Reading a minibinder interface on a Peptidase A2 domain protein, one design at a time

The surface covered here is built mostly from strands and the loops joining them. It offers exposed prolines and other nonpolar side chains, a glycine-containing loop, and several positively charged residues. The target is a Peptidase A2 domain-containing protein from unclassified Candidatus Omnitrophota, and the binder is a 91-residue minibinder. Every structure and verdict below is a structure prediction model's opinion of the interface, not something measured at the bench.

Target sequence: MSVDFPIGTKVISLGRVTNPVVPILVRTRTGYAPFDFLVDTGADCSMMPVSVAETELGFSFARASQETFFGIEGSGLRVYRGWVSLKIGPYPLRVRCVFSPHERSPLILGRMDVFRHFTIAFDNRFHRIRFTKLTR

Starting binder sequence: RRRVFYFPLSANRRLVVDVDDGVFSASYSYRYYVRDDDDNKRQSATVTVDWRLIRRGGRWVLTTTTTQRYSDDDGTRTQVEVDVFEEDEDD

In silico complex, binder last:
């Protein structure tokens, strides 16, 4: 069983490029709400801004310890962490997520707690991302 | 009297609503497609999230309705989840 999400493009200074962003339902304080996630095979873990986690999901980080999260550039980012409940199409998941202090950080769907459940195909010819549920 | 609500209509975008007495509504929809490997049948899935904010007396209520509607040649199937959040203005 698989689910297909249409994807579009965006314009950057170098030209038009595929924008692999899909809508995903996130469990918030007041119900499920849709958020656009960049599907990012280069990200170990999913990410969202602290402001989104606090205002929408009801997290409190006042007494939490920060951790260092290393990205592609090698420099550490001080983040908080927690569990987030998602629905990718019909499929509910709980995924570990890091929370970035930068308000403009993108929402990223990373590999942790996701890739074990799906084969993910990026198909630019048909303008879609396909999630195929793994049977094991 | 001004009460601000943030409605996430998509990632990195919010609708800020300045609510006096009365009712406010917002809605967001998106689509994906379901494919069954056994018979290669394809369903269209439409997800709609409806927010309805009601202010009545010294209290307001936010109802979030999430609807997933699946359609194919054989018909339509719908799943609905409703969440109600209530708050007193004096709190």
């Amino acid at each position: 069983m698989s689910v297909d999400f249409p994807i579009g493009t965006k314009v950057i200074s170098l030209g038009r490029v595929t924008n692999p962003v899909v809508p995903i339902l996130v469990r918030t304080r007041t119900g499920y709400a849709p958020f656009d996630f960049l599907v990012d095979t280069g990200a170990d873990c999913s990410m969202m801004p602290v402001s989104v986690a606090e205002t929408e999901l009801g997290f409190s980080f006042a007494r939490a310890s920060q951790e260092t999260f290393f990205g592609i550039e090698g420099s550490g980012l001080r983040v908080y962490r927690g569990w987030v409940s998602l629905k990718i199409g019909p499929y509910p998941l709980r995924v570990r997520c890091v929370f970035s202090p930068h308000e403009r950080s993108p929402l990223i769907l990373g590999r942790m707690d996701v890739f074990r459940h799906f084969t993910i195909a990026f198909d630019n010819r048909f303008h879609r991302i396909r999630f195929t549920k793994l049977t094991r | 009297r001004r009460r601000v609500f943030y409605f996430p209509l998509s990632a990195n975008r919010r609708l800020v609503v300045d609510v006096d007495d009365g009712v406010f509504s917002a809605s967001y929809s998106y689509r994906y497609y379901v494919r069954d490997d056994d018979d290669n049948k394809r369903q269209s899935a439409t997800v709609t999230v409806d927010w309805r904010l009601i202010r009545r007396g010294g209290r307001w209520v936010l109802t979030t309705t999430t609807t997933q509607r699946y359609s194919d040649d054989d018909g339509t199937r719908t799943q609905v989840e409703v969440d109600v959040f209530e708050e007193d203005e004096d709190d």

In the starting model, three parts of the binder do most of the work. On strand 3, binder Y30 covers target P23, L25 and P34, while binder Y32 covers target V3, F5, G89 and P90. Binder Y33 and R35 pair backbone to backbone with target D4 and S2, and R35 also lies close to the like-charged target R130. On strand 6, binder E81 forms salt bridges with target R27 and K87, D83 forms another with R27, and F85 rests against target T30. In the loop before strand 2 and at its start, binder P8 and A11 touch target F35, and R14 forms a salt bridge with target E56. This starting binder is the first "current lead", and each design below is compared with whichever lead stands at the time.

The first design carries S10N and N12T in a binder loop and V49I on strand 4. Predicted binding is reduced, so the starting binder remains the current lead. S10 had only slight contact with target P34 and D36, and N10 keeps just a trace of D36. T12 now rests on target D36, where N12 only grazed S105 and L107. I49 still covers target P34, as V49 did. With a contact gained and little lost, the contacts don't explain the drop.

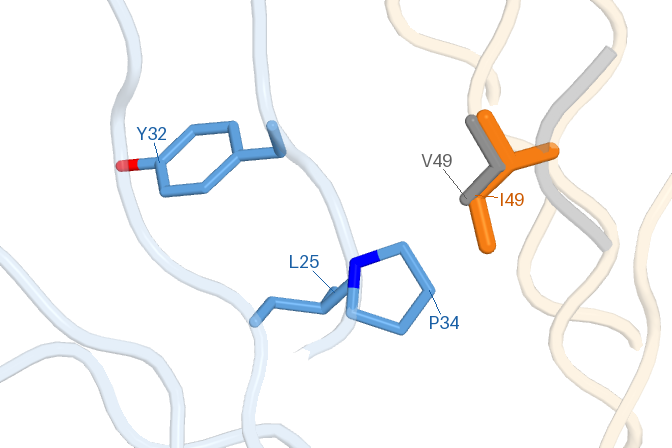
Close-up of V49I with target residues L25, Y32 and P34; the old side chain is gray, the new one orange and the target blue. Throughout, dashed lines are the polar contacts of just the one model drawn; only those that persist from model to model count as bonds in the text.

The next design combines Y6M on strand 1, S10A in the loop, V34A on strand 3 and F85Y on strand 6. The predicted effect is negative, and the lead stays put. V34 had rested on target M1, but A34 only grazes S2 and V3. M6 loses Y6's faint contact with target E56, and the nearby salt bridge from binder R14 to E56 disappears too. Y85 still covers target T30, and A10 keeps little beyond D36. A plausible reason is that alanine is too small to replace valine's nonpolar contact, though four mutations arrive together.

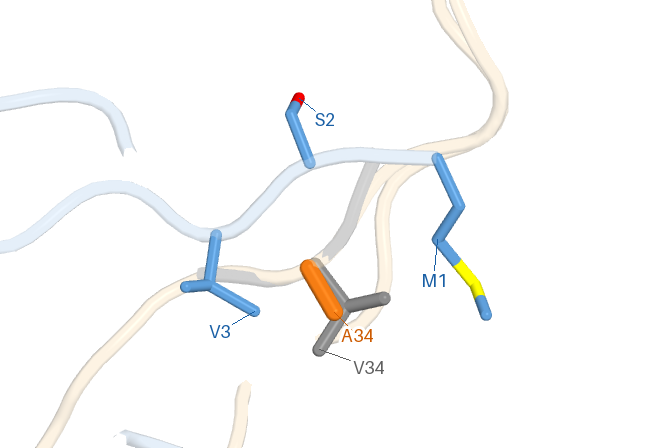
Close-up of V34A with target residues M1, S2 and V3.

Now R31E and V34S, both on strand 3, are joined by V49L on strand 4. Predicted affinity is essentially unchanged, so the lead isn't replaced. The whole binder shifts on the target, which makes single contacts hard to compare. S34 trades target M1 for a hydrogen bond to D4 and contact with R128, and L49 touches target Y32, A33 and P34 only lightly. Binder Y28 and Y30 lose contacts with P34, P23 and L25, while F7, P8 and Y32 pick up T30, T28 and P6. The likeliest reading is that gains and losses roughly cancel.

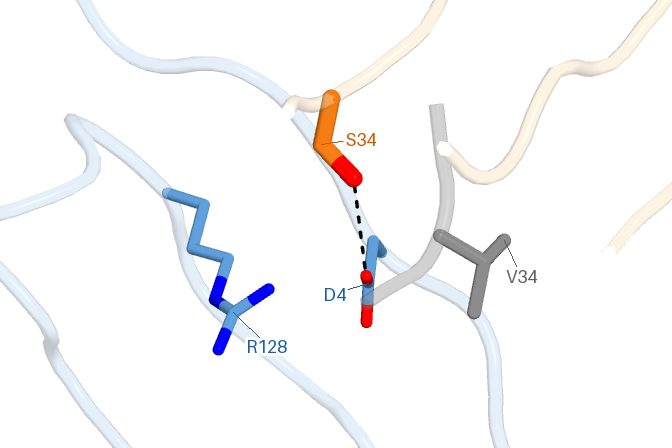
Close-up of V34S with target residues D4 and R128, the old binder laid onto the new pose.

This design has R14Q on strand 2, Y32W on strand 3, D37Y in a loop and L62S on strand 5. It is expected to be a much weaker binder, and the lead is kept. The model can't place the complex with any confidence, so there are no new contacts worth reading. What was at stake is clear: R14's salt bridge with target E56, Y32's cover over V3, F5, G89 and P90, D37's hydrogen bond to the backbone of M1, and L62's contact with T30. All four sites change at once, so the fault can't be pinned on one.

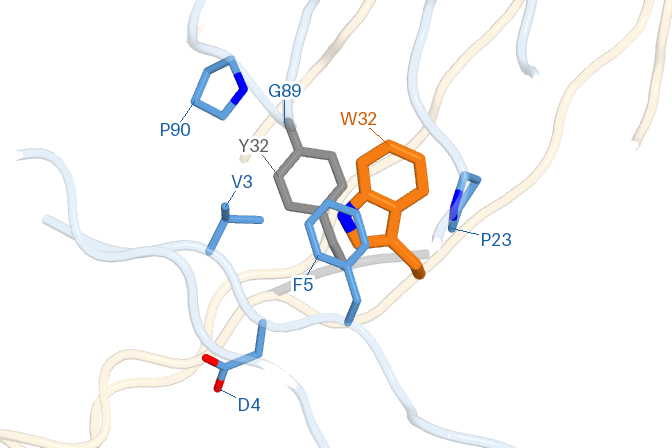
Close-up of Y32W with target residues V3, D4, F5, P23, G89 and P90.

Y28W on strand 3, V49Q on strand 4 and D83Y on strand 6 come next. Together they are predicted to destabilize the complex strongly, and the lead is unchanged. W28 actually reaches further than Y28, covering target L25 as well as P34, and Q49 swaps its contact with P34 for a hydrogen bond to the backbone of target Y32. Y83 touches R27, T30, G31 and Y32, but it can't form D83's salt bridge with R27, and binder E81 loses its own bridge to R27. The probable cost is that R27 is left without a negative partner.

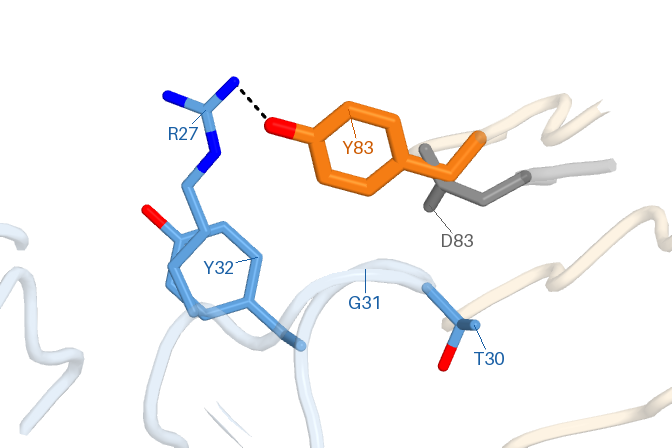
Close-up of D83Y with target residues R27, T30, G31 and Y32.

Two loop mutations, A11S and N12H, are tested with R31D on strand 3. Predicted binding is unchanged, so the lead carries on as before. S11 gives up A11's contacts with target F35, D36 and L107. H12 grazes D36 instead of S105 and L107, and D31 brushes P6 just as R31 did. Since losing A11's contacts costs nothing visible in this combination, they probably contribute little.

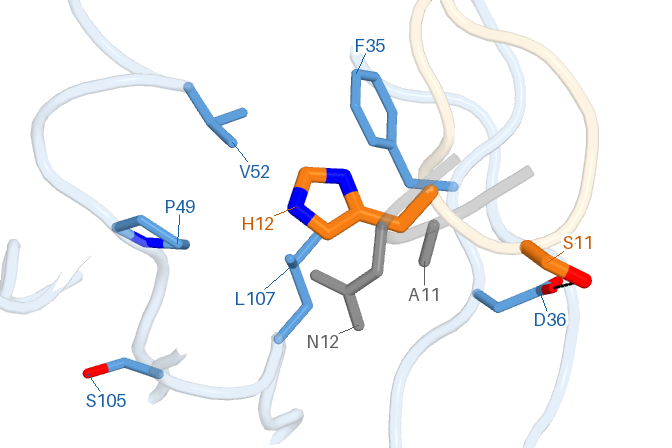
Close-up of A11S and N12H with target residues F35, D36, P49, V52, S105 and L107.

Here R14K on strand 2 is combined with E81P and D83P on strand 6. Predicted affinity falls sharply, and the lead stays. K14 keeps the positive charge but no longer holds target E56. P81 and P83 make no steady contact, so the salt bridges to target R27 and K87 are gone. The binder also shifts, losing Y30's contact with L25, W51's with P34 and L62's with T30, while T64 and T66 find new hydrogen bonds to T30 and the backbone of Y32. Proline has no charge to offer the two basic residues, which probably explains part of the loss.

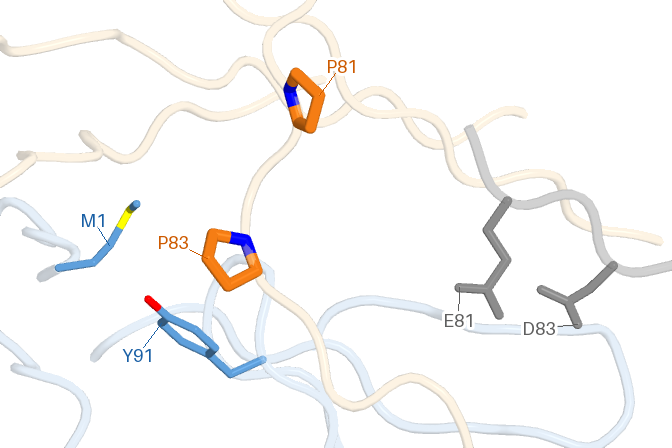
Close-up of E81P and D83P with target residues M1 and Y91, the old binder laid onto the new pose.

The following design brings L9G in a loop, plus Y28T, Y30F and Y33T on strand 3. Predicted binding is improved, and all four mutations are carried forward in a new current lead. T28 still rests on target P34, and F30 covers the same P23, L25 and P34 as the tyrosine did. T33 keeps the backbone pairing with D4, which doesn't depend on the side chain. G9 barely grazes E56, and binder R14 loses its salt bridge there. F30 suits its nonpolar neighbors, but the contacts are so similar that they don't explain the gain.

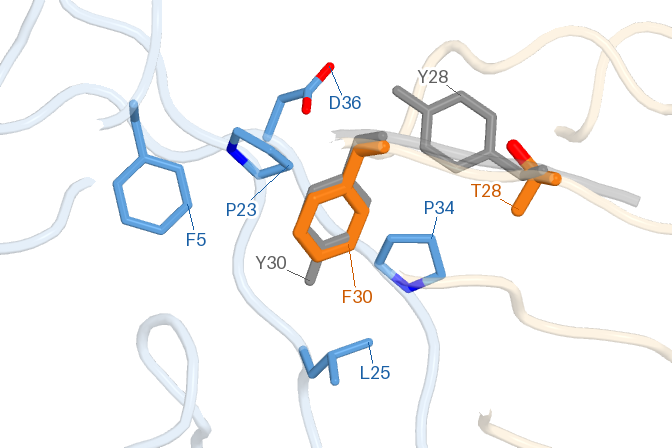
Close-up of Y28T and Y30F with target residues F5, P23, L25, P34 and D36.

On this lead, A11S and R13T fall in the loop, R35G on strand 3 and T64V on strand 5. The design is predicted to be a far weaker binder, so none of them is kept. T13 loses R13's salt bridge with target D36 and its contact with P34. G35 keeps the backbone pairing with S2 and removes a positive charge from beside R128 and R130, yet no benefit shows. V64 can't replace T64's hydrogen bond to the backbone of T30, and binder D37 lets go of the backbone of M1. Lost polar contacts are the likely cost, shared among several sites.

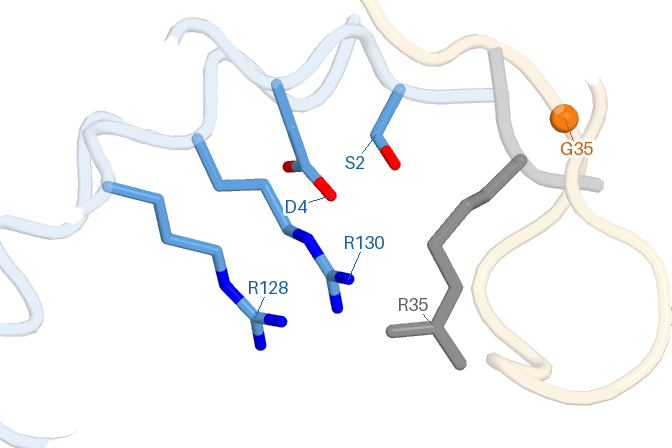
Close-up of R35G with target residues S2, D4, R128 and R130.

P8T in the loop, Y32K on strand 3 and E81K on strand 6 make up this design. It is predicted to destabilize the complex severely, leaving the lead in place. No trustworthy placement emerges, so the new side chains can't be assigned contacts. In the lead, Y32 covers target V3, F5, G89 and P90, and E81 holds R27 and K87. Putting a lysine opposite those two basic residues replaces attraction with repulsion, a likely contributor, although Y32K and P8T may matter just as much.

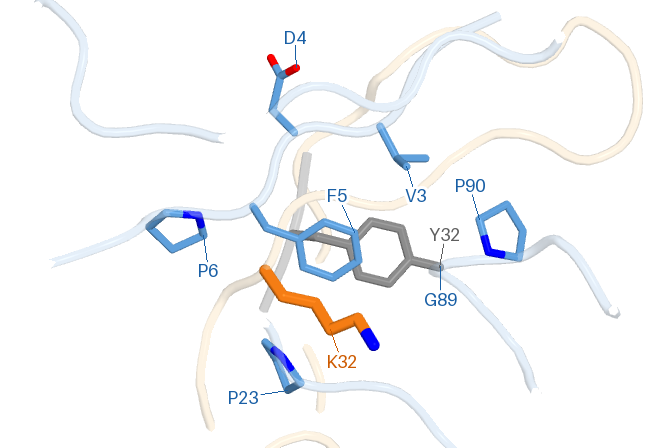
Close-up of Y32K with target residues V3, D4, F5, P6, P23, G89 and P90, the variant laid onto the earlier design's pose.

Next, L62G on strand 5 is paired with D83V and F85I on strand 6. Predicted affinity drops, and the lead holds. G62 loses contact with target T30, while I85 keeps it. V83 only brushes G31, and D83's salt bridge with R27 is gone. Binder E81 also releases R27 and target Y32. New contacts appear from P8 to T30, A11 to V52 and N12 to the backbone of D36, but they don't make up the difference. Leaving the charge on R27 unanswered is the likely weakness.

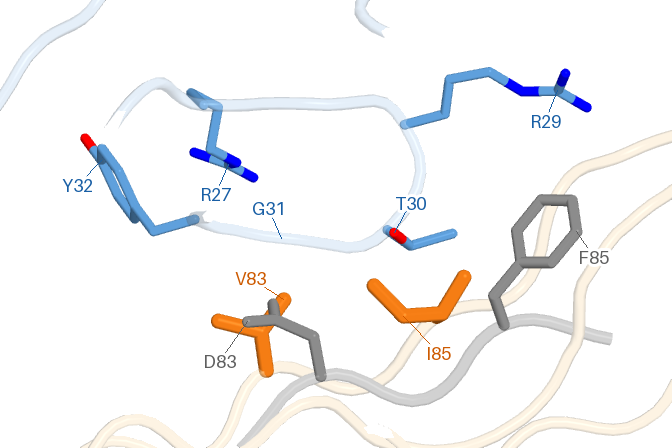
Close-up of D83V and F85I with target residues R27, R29, T30, G31 and Y32.

This design takes F30N on strand 3 with T66A and Q68E on strand 5. Predicted binding is reduced by a wide margin, so the lead doesn't change. N30 still touches target P23 but loses L25 and P34. A66 gives up T66's contact with L25 and only grazes target Y32. E68 drops the hydrogen bond to the backbone of G89 and forms a salt bridge with K87 instead, while E81 loses its own bridge to K87. Polar asparagine is probably a poor match for this nonpolar patch, though the other two mutations also cost contacts.

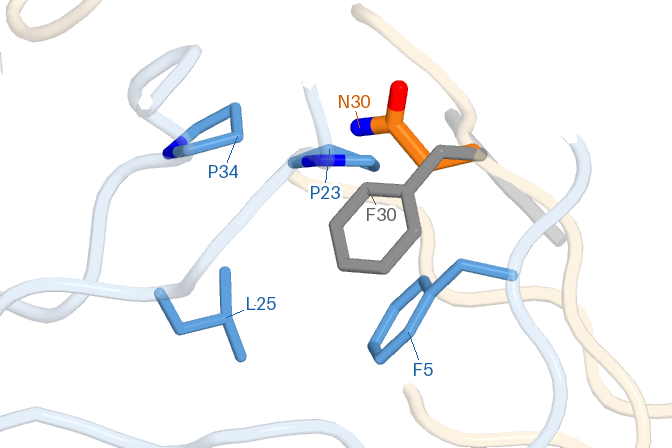
Close-up of F30N with target residues F5, P23, L25 and P34.

A11P in the loop, F30L on strand 3 and Y70I on strand 5 are tried together. The predicted effect is strongly negative, and the lead remains. The model again fails to settle on a placement. A11 had no steady target contact in the lead and Y70 only grazed P90, whereas F30 covers P23, L25 and P34. That makes F30 the obvious contact at risk, but without a reliable structure the cause stays open.

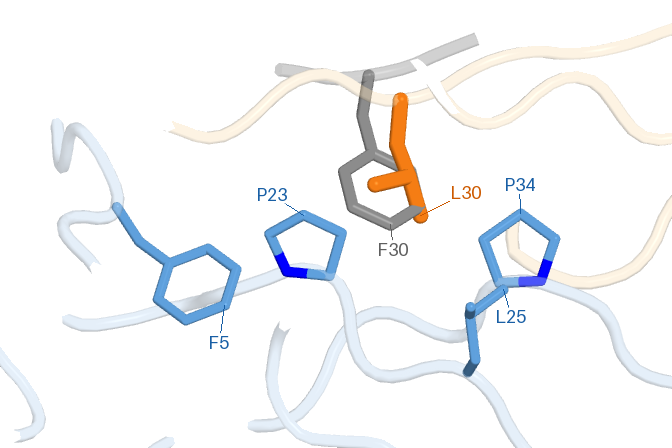
Close-up of F30L with target residues F5, P23, L25 and P34.

A11V in the loop and Q68R on strand 5 now join E81I and D83Y on strand 6. The result is expected to be a much weaker binder, and the lead is retained. V11 touches nothing steadily, as before, and R68 keeps the hydrogen bond to the backbone of target G89. I81 merely grazes K87, and Y83 keeps G31 but not the salt bridge with R27. W51 and F85 gain contacts with A33 and R29. Removing both acids from beside two basic residues is the most plausible reason for the loss.

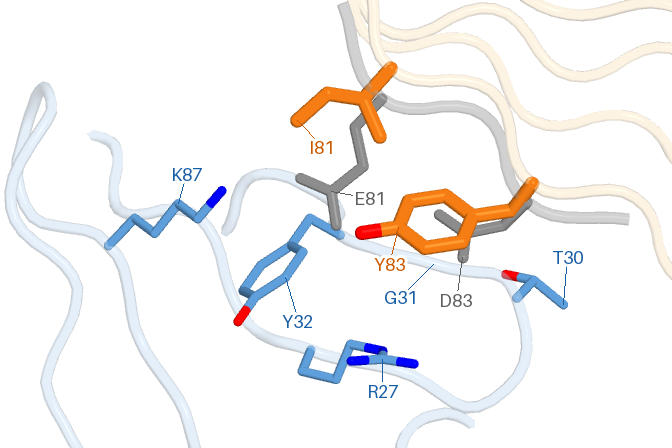
Close-up of E81I and D83Y with target residues R27, T30, G31, Y32 and K87.

V19E in a loop, F24A on strand 3 and E81D on strand 6 form the next design. It is predicted to stabilize the complex, so all three mutations join the current lead. Neither position 19 nor position 24 has steady target contact before or after. D81 keeps target Y32 and the salt bridge with K87 but loses the one with R27, which D83 still holds. Binder S10 gains a backbone pairing with P34, contact with F35 and a hydrogen bond to the backbone of D36. Those S10 contacts may underlie the gain, but nothing shows which mutation brings them.

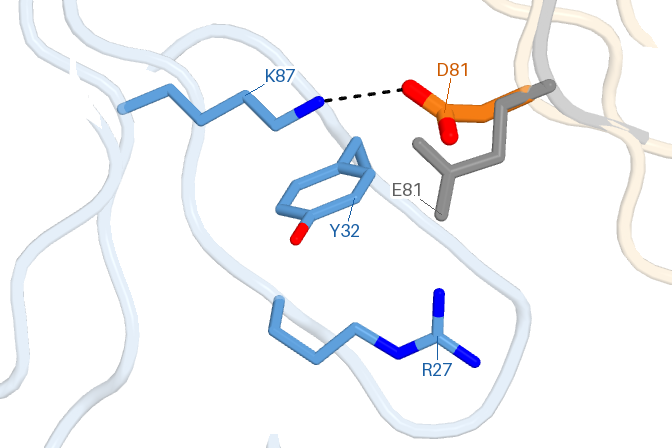
Close-up of E81D with target residues R27, Y32 and K87.

Starting from that lead, G9K in the loop is combined with R31N on strand 3, L62A on strand 5 and F85G on strand 6. Predicted affinity falls heavily, and the lead is kept. G9's backbone had been hydrogen bonded to target E56, and K9 has no steady contact at all. P8 loses T28 and A33, and S10 loses its backbone pairing with P34. A62 still rests on T30, but G85 barely reaches it. Glycine offers no side chain to cover T30, one likely cost alongside the disturbed loop.

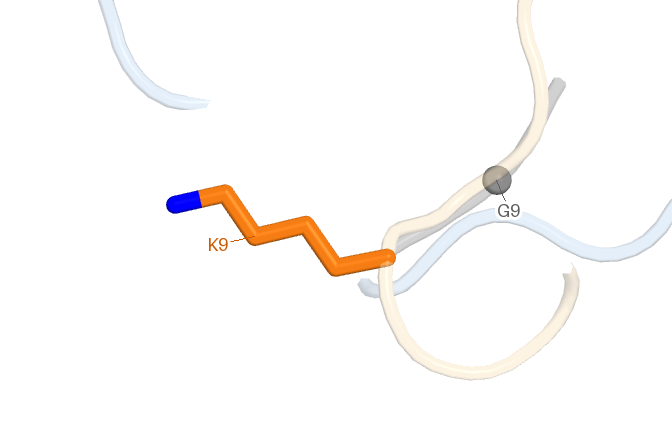
Close-up of G9K, with no target residue close enough to be drawn.

R13M and D39T, both in loops, accompany F85V on strand 6. Predicted binding is unchanged, and the lead stands. Positions 13 and 39 have no steady target contact with either residue. V85 still covers target T30, as F85 did. Valine is smaller than phenylalanine but also nonpolar, which probably explains why the swap is tolerated.

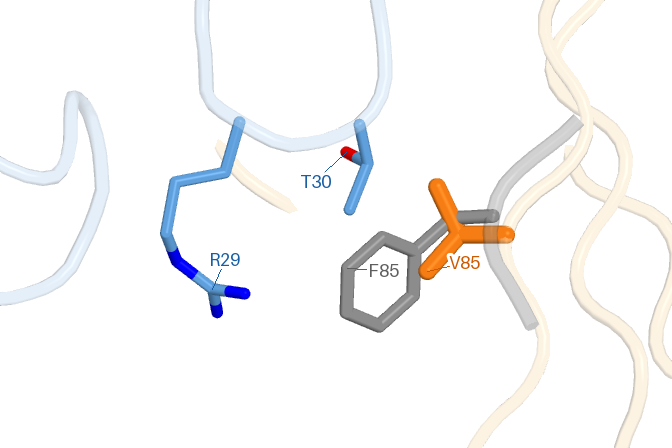
Close-up of F85V with target residues R29 and T30.

This design holds F30L and R35F on strand 3 and D37E in the following loop. It is predicted to destabilize the complex badly, so the lead is unaltered. L30 keeps P23, L25 and P34. F35 keeps its backbone pairing with S2, adds contact with D4 and removes the like charge near R130. E37, however, only grazes M1 and T135, where D37 had hydrogen bonds to S2 and to the backbone of M1. Binder V49 and T66 also lose contacts. Glutamate has the same charge but greater length, so D37's fit may be size-sensitive.

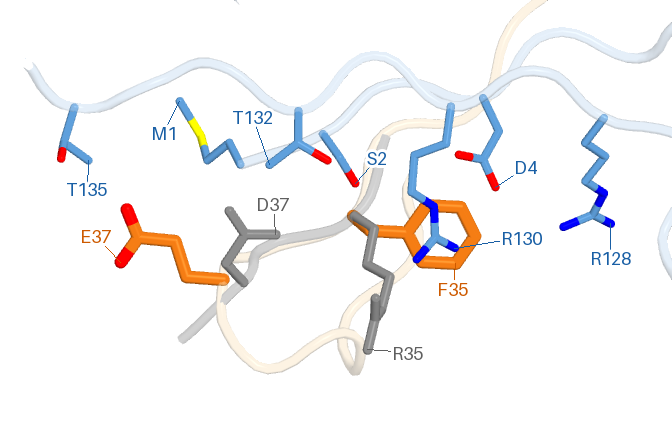
Close-up of R35F and D37E with target residues M1, S2, D4, R128, R130, T132 and T135.

Y32K and R35F on strand 3 are joined by V47A on strand 4. Predicted binding is far poorer, and the lead isn't replaced. K32 still touches V3, F5 and G89 but loses P90. F35 rests on D4 and R130 but drops its backbone pairing with S2, and A47 no longer reaches L25. D37 also loses its hydrogen bond to S2. New contacts from D39 to R130, Q68 to L25 and Q79 to K87 don't compensate. A charged lysine is probably a poor substitute for an aromatic ring on this largely nonpolar patch.

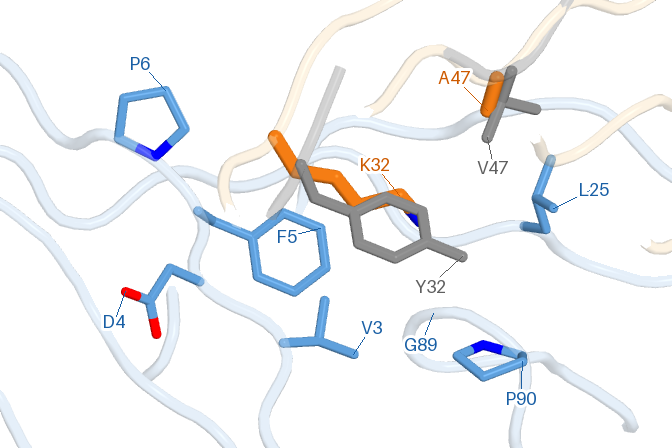
Close-up of Y32K and V47A with target residues V3, D4, F5, P6, L25, G89 and P90.

The overall best is therefore the lead formed when V19E, F24A and E81D joined L9G, Y28T, Y30F and Y33T. It is predicted to bind more strongly than the starting design.

Final binder sequence: RRRVFYFPGSANRRLVVDEDDGVASASTSFRYTVRDDDDNKRQSATVTVDWRLIRRGGRWVLTTTTTQRYSDDDGTRTQVDVDVFEEDEDD

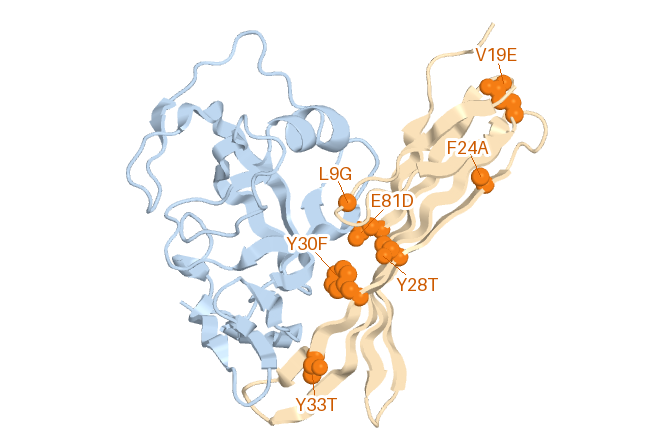
The whole final complex, with the target in pale blue, the binder in pale orange and the side chains that differ from the start as orange spheres.

So what does this target want, as far as the predictions favor anything? First, aromatic cover from strand 3. Binder F30 lies over target P23, L25 and P34, and Y32 over V3, F5, G89 and P90. Asparagine or leucine at 30, and tryptophan or lysine at 32, appear only in designs that fare far worse, always with other mutations. Leucine can keep the contacts at 30, so the case against it is weaker.

Second, negative charge on strand 6. D83 answers target R27, and every design that replaces it loses ground. At 81, aspartate sits in an improved design, while proline, lysine and isoleucine appear only in much poorer ones. Avoid stripping both acids or adding positive charge here.

Third, keep the small polar contacts: D37 with M1 and S2, T64 with the backbone of T30, and Q68 with the backbone of G89. Tyrosine or glutamate at 37 and valine at 64 come with large predicted losses, though never alone. Arginine at 68 can keep its hydrogen bond. R35 is best left alone for now: its charge sits near R130, but neither glycine nor phenylalanine brings a gain.

Fourth, T30 needs modest nonpolar cover. Valine at 85 is tolerated, while glycine there falls in a much weaker design. L62 does the same job, and no design that changes it improves. Near target E56, the R14 salt bridge looks dispensable, since it is lost in a design that improves. G9 is better kept small, as lysine there coincides with a disrupted loop.

Finally, more contact is not always better. Several designs gain contacts and still lose predicted affinity, so check what each mutation gives up, and test mutations singly where the cause is unclear.